The target was a DUF4440 domain-containing protein from a Gammaproteobacteria bacterium.

Target sequence: MKLSHSVFLLSLLFSPPLFAQQDDESQIIENVQQMWNAVSENDLEKYLSYIHPDYSVFGEGDVYLHEGKAKERIDYADYLGRASGVRTFMHQPKVTVRGDTAWLTYHWNDAGYIKGERFTSRGKSTRLFVKEDGKWLCIHSHFTAIP

Starting binder sequence: DEDFKERREELLEVVERYEELVEELLESPELPPEFADLSEEQLRSIRKLLREYKAYLEEIEKEPDPEEKEEELEFIAEAFDFWIARVFGDRFPR

Predicted structure:
Amino acid sequence: MKLSHSVFLLSLLFSPPLFAQQDDESQIIENVQQMWNAVSENDLEKYLSYIHPDYSVFGEGDVYLHEGKAKERIDYADYLGRASGVRTFMHQPKVTVRGDTAWLTYHWNDAGYIKGERFTSRGKSTRLFVKEDGKWLCIHSHFTAIP
Amino acid sequence: DEDFKERREELLEVVERYEELVEELLESPELPPEFADLSEEQLRSIRKLLREYKAYLEEIEKEPDPEEKEEELEFIAEAFDFWIARVFGDRFPR
């Protein structure tokens, strides 16, 4: 009884790395990869599952800030209806975590088809995240194109 | 066809040589002075990207549409030049 109590408490403090935890940095990068996978899979709901209700974005071609998850749903549904064969590469990702908030900076380069026409583009982004109920959600993004 | 396969193979060989260089740099106890502007974190990211480009070059070999194969090869060649080759510049002899 007493020994099992001590072992149990110590086990809770040092959960096995295989099943219990992925560090916040790795989880945030993985979340972005899954958001991109959801686009390739044409799975809007999977993409939106990573988006905070208070999401906002400065898109690379947008004049004004776009606000709200409802707006993002509309914009991304429109994009998915026009895009096909999209492949995106991330490089130089860097995550900074401060408690339950974090930001990710990275460069991106993608290619695909919009209404059957070939496109390529590249740029850099900052994404902001908040952790709620153990899950990192993207709450803001800023995209800057690099010609 | 023959021209696509040759160009793809040439790019794959260059990607592999860069991967070897980056691996050597990551194994060095101290970076040579000409590479001192690169952090270990940046080098690990470059290594990961090189491995992704290598996998991509293998994947496009299987694409049956010759026009799409050409477009994919042009994309990855430009991406490699912009994001990788320019980082090393003249510091990577041919």
């Amino acid at each position: 009884m007493k020994l099992s109590h001590s072992v149990f408490l110590l086990s809770l403090l040092f959960s096995p790395p295989l099943f219990a935890q992925q560090d916040d940095e790795s989880q945030i990068i993985e979340n972005v990869q899954q958001m991109w996978n959801a686009v390739s899979e044409n799975d809007l709901e999977k993409y939106l599952s990573y988006i905070h209700p208070d999401y906002s974005v400065f898109g690379e071609g947008d004049v004004y800030l776009h606000e709200g998850k409802a707006k993002e749903r509309i914009d991304y549904a429109d994009y998915l209806g026009r895009a096909s064969g999209v492949r995106t590469f991330m490089h130089q990702p860097k995550v900074t975590v401060r408690g339950d908030t974090a930001w990710l900076t990275y460069h991106w380069n993608d290619a695909g088809y919009i209404k059957g026409e070939r496109f390529t583009s590249r740029g850099k982004s900052t994404r902001l995240f908040v952790k709620e109920d153990g899950k990192w959600l993207c709450i803001h993004s800023h995209f800057t194109a690099i010609p | 066809d023959e021209d696509f396969k040759e160009r793809r193979e040439e790019l794959l060989e260059v990607v592999e040589r860069y991967e070897e260089l980056v691996e050597e740099l990551l194994e060095s106890p101290e970076l040579p002075p000409e590479f001192a502007d690169l952090s270990e974190e940046q080098l690990r990211s470059i290594r990961k990207l090189l491995r992704e480009y290598k996998a991509y070059l293998e994947e496009i070999e299987k694409e049956p549409d010759p026009e799409e194969k050409e477009e994919e090869l042009e994309f990855i060649a430009e991406a490699f030049d912009f994001w990788i080759a320019r980082v090393f510049g003249d510091r990577f002899p041919r």

All structures and outcomes described here were predicted by computer, and none was verified in the laboratory.

Trial 1 made two replacements in helix 2 of the binder, E52->Q/Y56->W. Both original residues lay against the target's F89, and Y56 also touched the target's R87. The pair was computed to be highly unfavorable relative to the starting sequence, which remained the working design. The variant could not be placed on the target with confidence. The larger tryptophan ring may have crowded the site, but its effect could not be separated from the loss of charge at position 52.

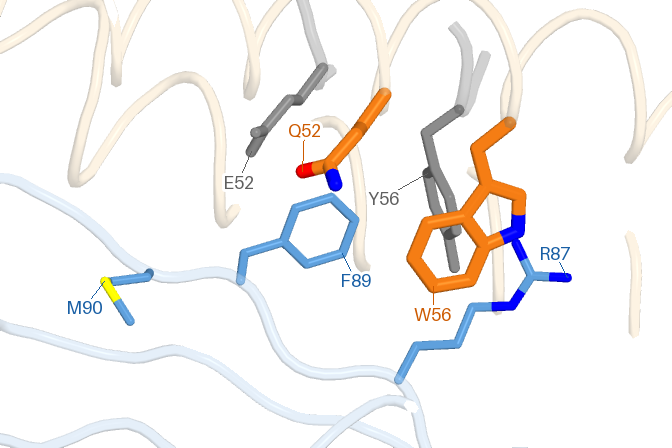
The replacements E52->Q/Y56->W, with the old side chains in gray, the new ones in orange, and target residues R87, F89 and M90 in blue. Each close-up shows one of several predicted models, with close polar atoms joined by dashes; the description keeps to bonds found in a majority of the models.

Trial 2 tested W83->N in binder helix 3. The tryptophan rested against the target's H91, H107, N109 and R122 and formed a hydrogen bond with N109. The replacement was expected to reduce affinity greatly and was discarded. No reliable binding arrangement emerged. Asparagine can form hydrogen bonds too, so the likely loss was the broad indole surface that spanned several strand residues of the target.

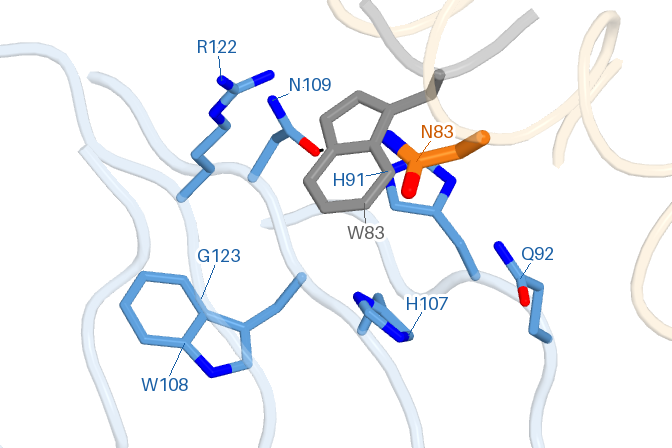
W83->N among target residues including H91, H107, N109 and R122.

In trial 3, E78->A replaced a helix 3 glutamate that formed a salt bridge with the target's R122. The variant was about equal by the score, and the working design stayed as it was. The alanine made no consistent contact with the target. The salt bridge apparently contributed little, as often happens when water competes for a pair of charges.

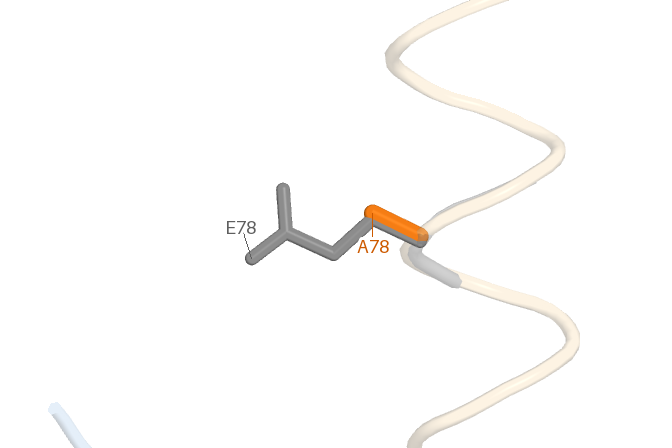
E78->A, with the old binder superimposed on the new pose and no target residue near enough to be drawn.

Trial 4 introduced E68->T in helix 3, where the glutamate only grazed the target's Y113. The replacement was computed to be roughly neutral and was not retained. Threonine touched Y113 just as lightly, suggesting that neither side chain engaged it enough to matter.

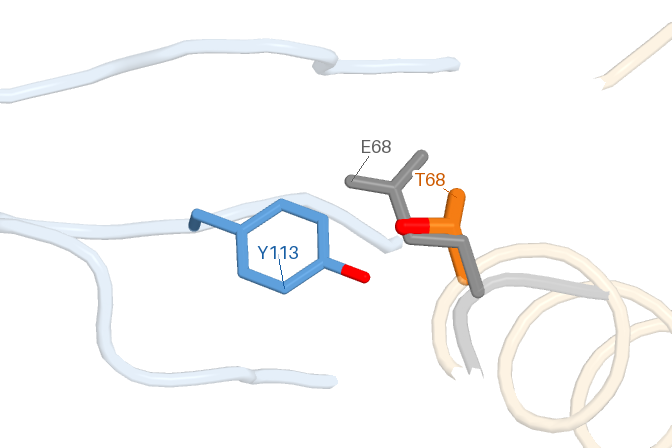
E68->T near the target's Y113.

Trial 5 made the replacement Q42->G in helix 2. The glutamine leaned on the target's Q92 and shared a backbone hydrogen bond with it. Affinity was expected to stay about the same, and Q42 was kept. Glycine had no lasting contact with the target, and the binder's S45 also stopped packing against Q92. These particular contacts therefore seemed dispensable.

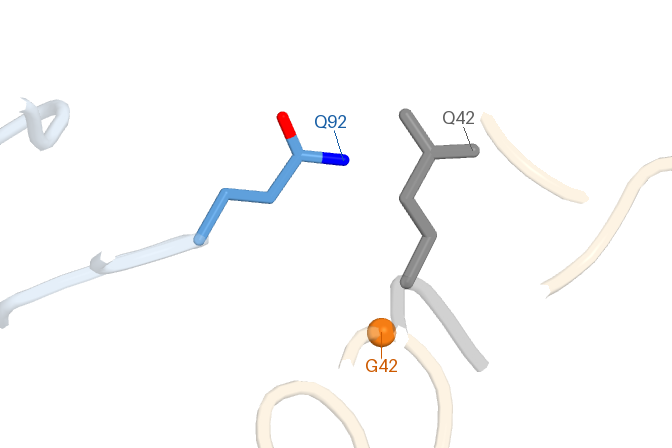
Q42->G beside the target's Q92.

Trial 6 shortened an acidic side chain in helix 3 with E71->D. The glutamate touched the target's Y113 and R118, with a hydrogen bond to the first and a backbone hydrogen bond to the second. The replacement was expected to enhance affinity, and it entered the working design. Aspartate made the same contacts, so these did not explain the gain. One possibility is that a side chain with fewer rotatable bonds gave up less freedom on binding.

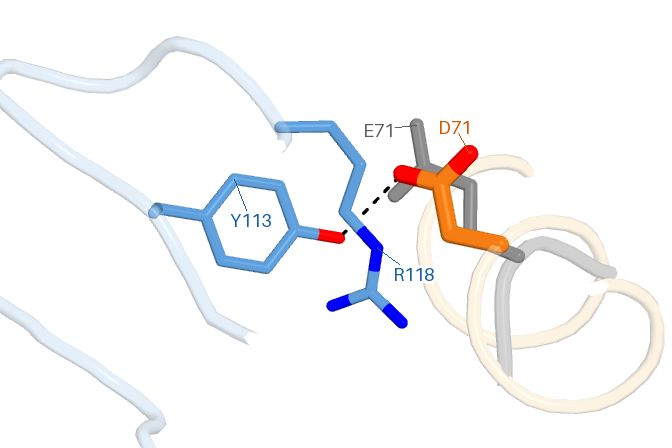
E71->D with the target's Y113 and R118.

In trial 7, I76->G removed a helix 3 side chain that pressed against the target's F89. The variant was far inferior to the working design by the score and was set aside. Its position on the target was uncertain. Glycine probably left a gap in the nonpolar packing around F89, and its flexible backbone may also have weakened the helix.

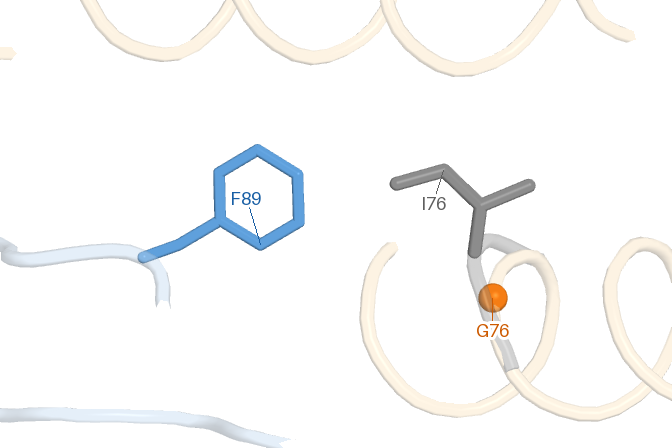
I76->G near the target's F89, with the variant superimposed on the earlier design's pose.

Trial 8 combined E52->D/E59->Q in helix 2. The binder's E52 lay against the target's F89, while E59 formed a salt bridge with the target's R87. The combination was computed to be strongly unfavorable and was dropped. It yielded no dependable model of the complex. Aspartate offers less aliphatic surface to an aromatic ring, and glutamine cannot form a salt bridge, so either replacement, or both, could have been responsible.

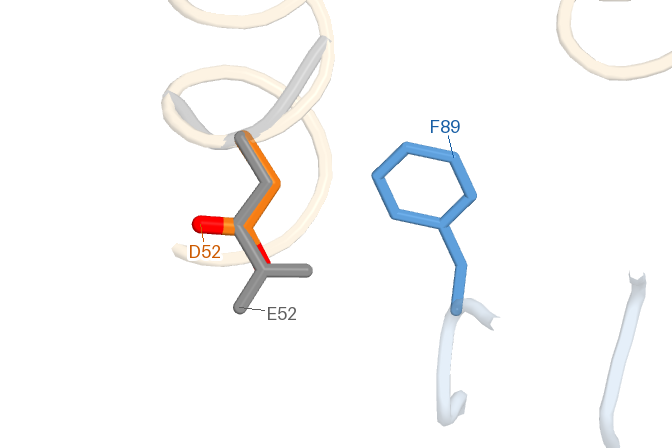
E52->D near the target's F89, with the variant overlaid on the earlier design's pose.

Trial 9 tested F82->E in helix 3, where the phenyl ring packed against the target's R122 and I146. This was expected to reduce affinity sharply, and F82 was retained. No binding mode was predicted with confidence. Although glutamate might in principle pair with arginine, the position appeared to need a nonpolar surface that could cover the isoleucine and lie along the arginine side chain.

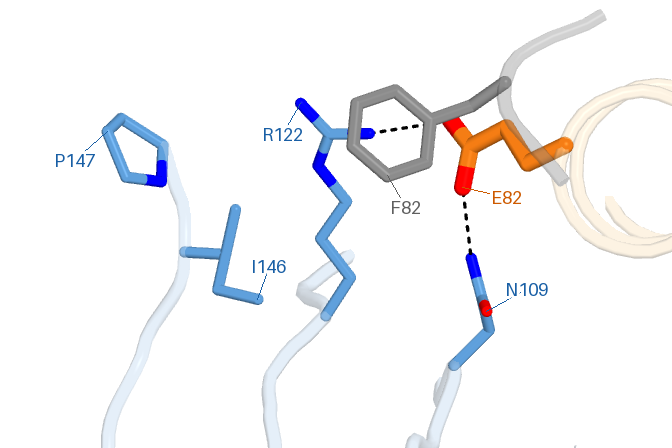
F82->E with the target's N109, R122, I146 and P147.

Trial 10 returned to the binder's salt bridge with the target's R122, this time with E78->Y. The variant was inferior by the score and was not adopted. Tyrosine lay against R122 and formed a hydrogen bond with it, but the binder's F75 lost contact with the target's T120, and its F82 with the target's I146. Since alanine had been tolerated here, the missing salt bridge was an unlikely cause. More probably, the bulky ring disturbed the packing of its aromatic neighbors.

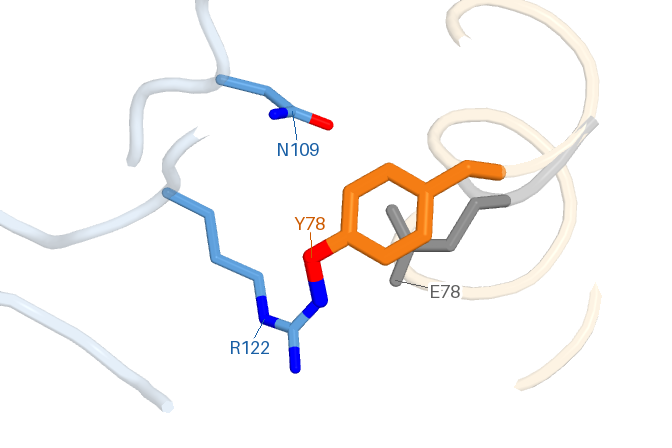
E78->Y with the target's N109 and R122.

In trial 11, Y56->F removed the hydroxyl from a helix 2 ring that rested on the target's R87 and F89. The replacement was computed to be favorable and joined D71 in the working design. Phenylalanine touched the same target residues, leaving the gain unexplained by contacts alone. The ring presumably supplied the useful packing, while the hydroxyl may have carried a cost when partly shielded from water.

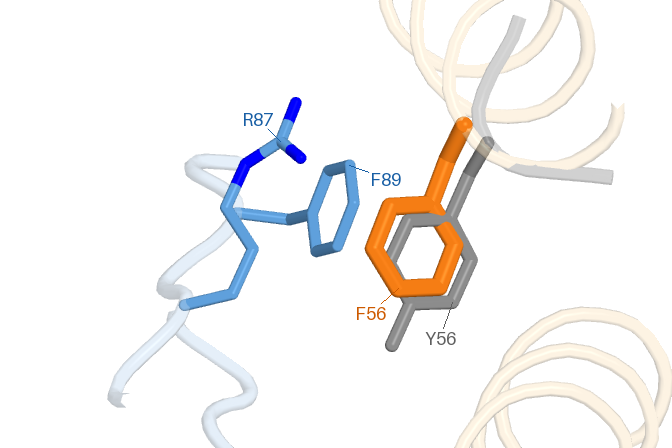
Y56->F beside the target's R87 and F89.

Trial 12 altered helices 2 and 3 with E59->A/I76->Q. The glutamate paired with the charge of the target's R87, and the isoleucine touched the target's F89. The variant was expected to have much lower affinity and was rejected. Its placement on the target was unreliable. A polar amide in place of isoleucine plausibly spoiled the packing on F89, in keeping with the glycine result, although removing the salt bridge may also have mattered.

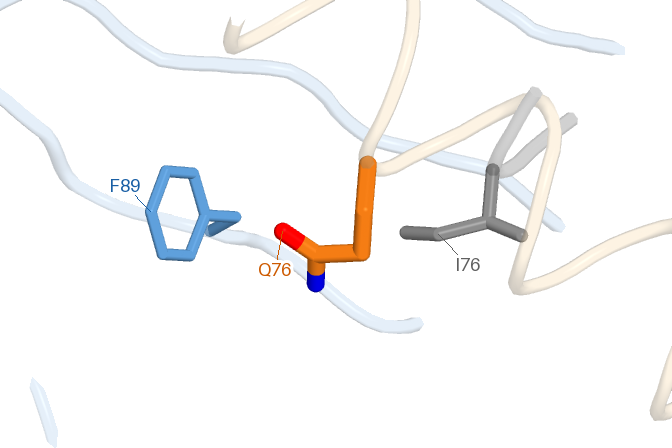
I76->Q beside the target's F89.

Trial 13 paired E52->M/F75->L. Both original residues touched the target's F89, and F75, in helix 3, also reached the target's N109, D110, A111 and T120. The pair was far inferior by the score, leaving the working design unchanged. No well-defined complex was predicted. Leucine may have been unable to fill the space of the flat phenyl ring, but the methionine could have shared the blame.

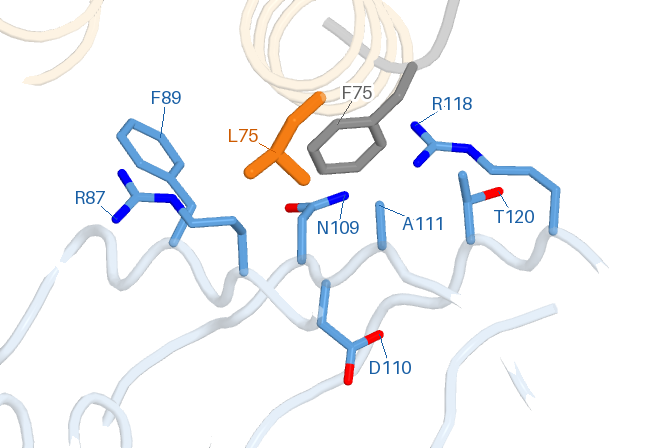
F75->L among target residues including F89, N109, D110, A111 and T120.

Trial 14 made the replacement L49->V in helix 2, where leucine sat against the target's F89 and H91. It was computed to be highly unfavorable and was not kept. Valine no longer reached F89 and only brushed the target's M90 and H91. Elsewhere, the binder's S45 lost its hydrogen bond and packing with the target's Q92, and its D71 stopped packing against the target's Y113. The binder's Y53 gained a hydrogen bond to the target's H91 and its A79 met the target's N109, but its E41 came close to the like charge of the target's E25. The shorter, beta-branched side chain seemed to have shifted the binder into a poorer overall fit.

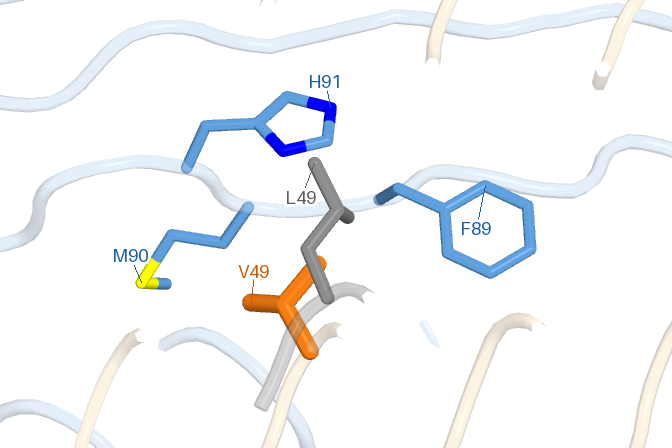
L49->V with the target's F89, M90 and H91.

In trial 15, I46->H replaced a helix 2 residue that made only glancing contact with the target's H91. The replacement was expected to reduce affinity, and I46 stayed. Histidine lightly touched the target's Q92, and the binder's A79 gained contact with the target's N109. However, the binder's S45 lost its packing and hydrogen bond with Q92, and its E78 lost the salt bridge to the target's R122. Some of these contacts had been lost harmlessly before, so the cost more likely reflected a change in how the helices were seated.

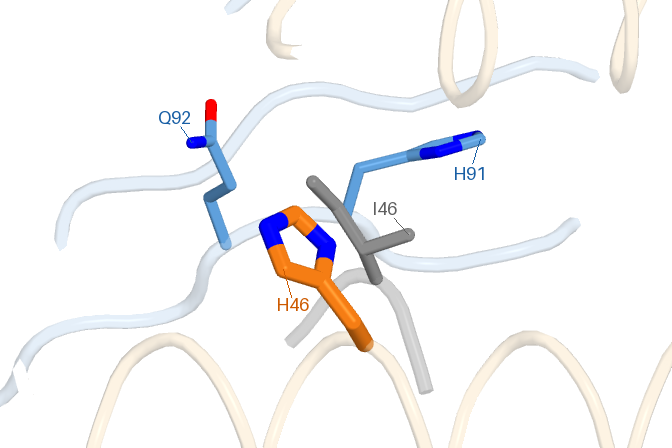
I46->H near the target's H91 and Q92.

Trial 16 combined E68->R/E72->D in helix 3. The binder's E68 scarcely reached the target's Y113, while E72 formed a salt bridge with the target's R118. The variant was superior by the score, and both replacements passed into the working design. Arginine now packed against Y113, and aspartate preserved the salt bridge. The long arginine side chain, with its flat, positive tip, suits an aromatic ring, and the shorter acid may have held its partner with less loss of freedom. Neither was tested alone, so the credit belonged to the pair.

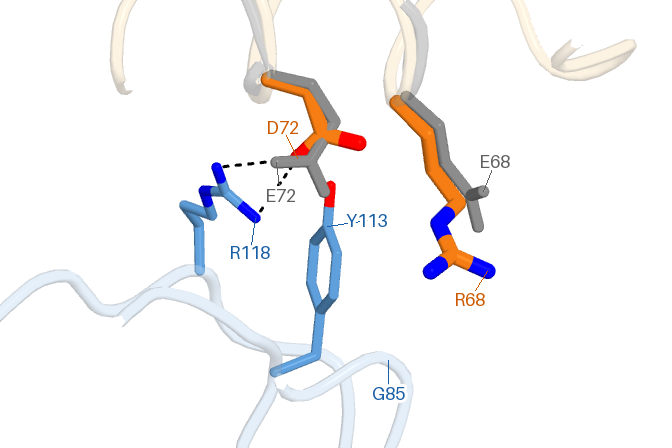
E68->R/E72->D with the target's G85, Y113 and R118.

Trial 17 exchanged two binder rings for aliphatic side chains with F56->I/F75->L. F56 lay against the target's R87 and F89, and F75 against the target's F89, N109, D110, A111 and T120. The pair was expected to reduce affinity greatly and was discarded. The variant had no trustworthy placement on the target. Both trials containing L75 had fared very poorly, which suggested a need for the ring there, though neither isolated it and isoleucine at position 56 may have been damaging too.

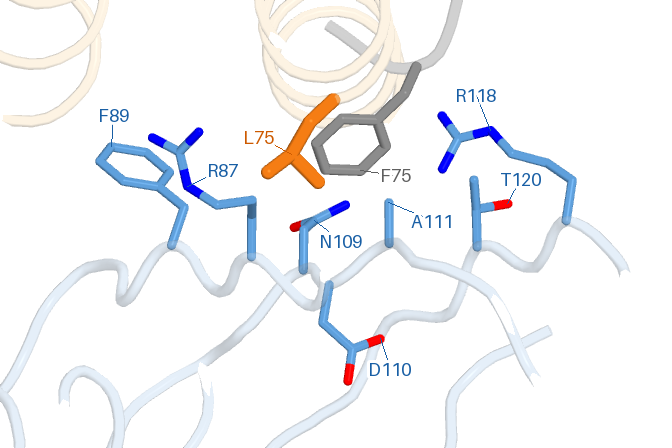
F75->L with surrounding target residues including R87, F89, N109, A111 and T120.

The best design overall was the working design from trial 16, carrying Y56->F/E68->R/E71->D/E72->D. It was far superior to the starting design by the score, and its interface was predicted with confidence.

Final binder sequence: DEDFKERREELLEVVERYEELVEELLESPELPPEFADLSEEQLRSIRKLLREYKAFLEEIEKEPDPERKEDDLEFIAEAFDFWIARVFGDRFPR

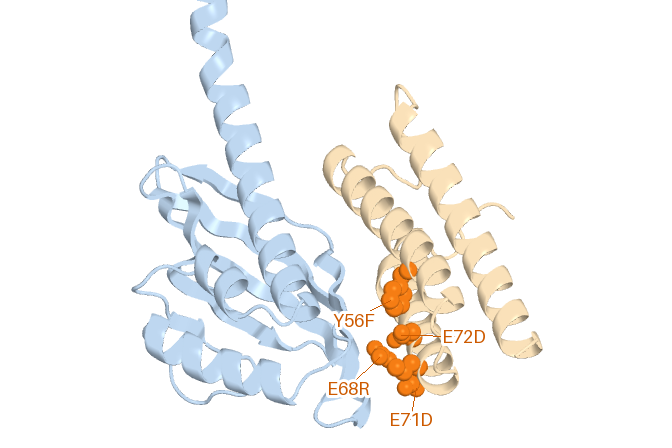
The whole final complex, with the target in pale blue, the binder in pale orange, and the side chains that differ from the start as orange spheres.

The predictions favored a binder that laid large nonpolar side chains from two helices across the target's strands. Binder residues L49, E52, Y53, F56, F75 and I76 surrounded the target's F89. The binder's W83 covered the target's H91, H107, N109 and R122, and its F82 lay against the target's R122 and I146. Single replacements gave the clearest support for leucine at binder position 49, a substantial nonpolar side chain at 76 and 82, tryptophan at 83, and phenylalanine over tyrosine at 56. The case for keeping the binder's F75, E52 and E59 rested only on paired replacements.

Near the target's Y113 and R118, the predictions favored aspartate at binder position 71, along with arginine at 68 and aspartate at 72 taken together. Positions 42 and 78 tolerated small residues, though without gain. The changes to avoid were shortening the central nonpolar side chains or making them polar, and introducing tyrosine at 78 or histidine at 46. Predicted affinity rose with replacements that preserved the existing packing and refined the side chains in and around it.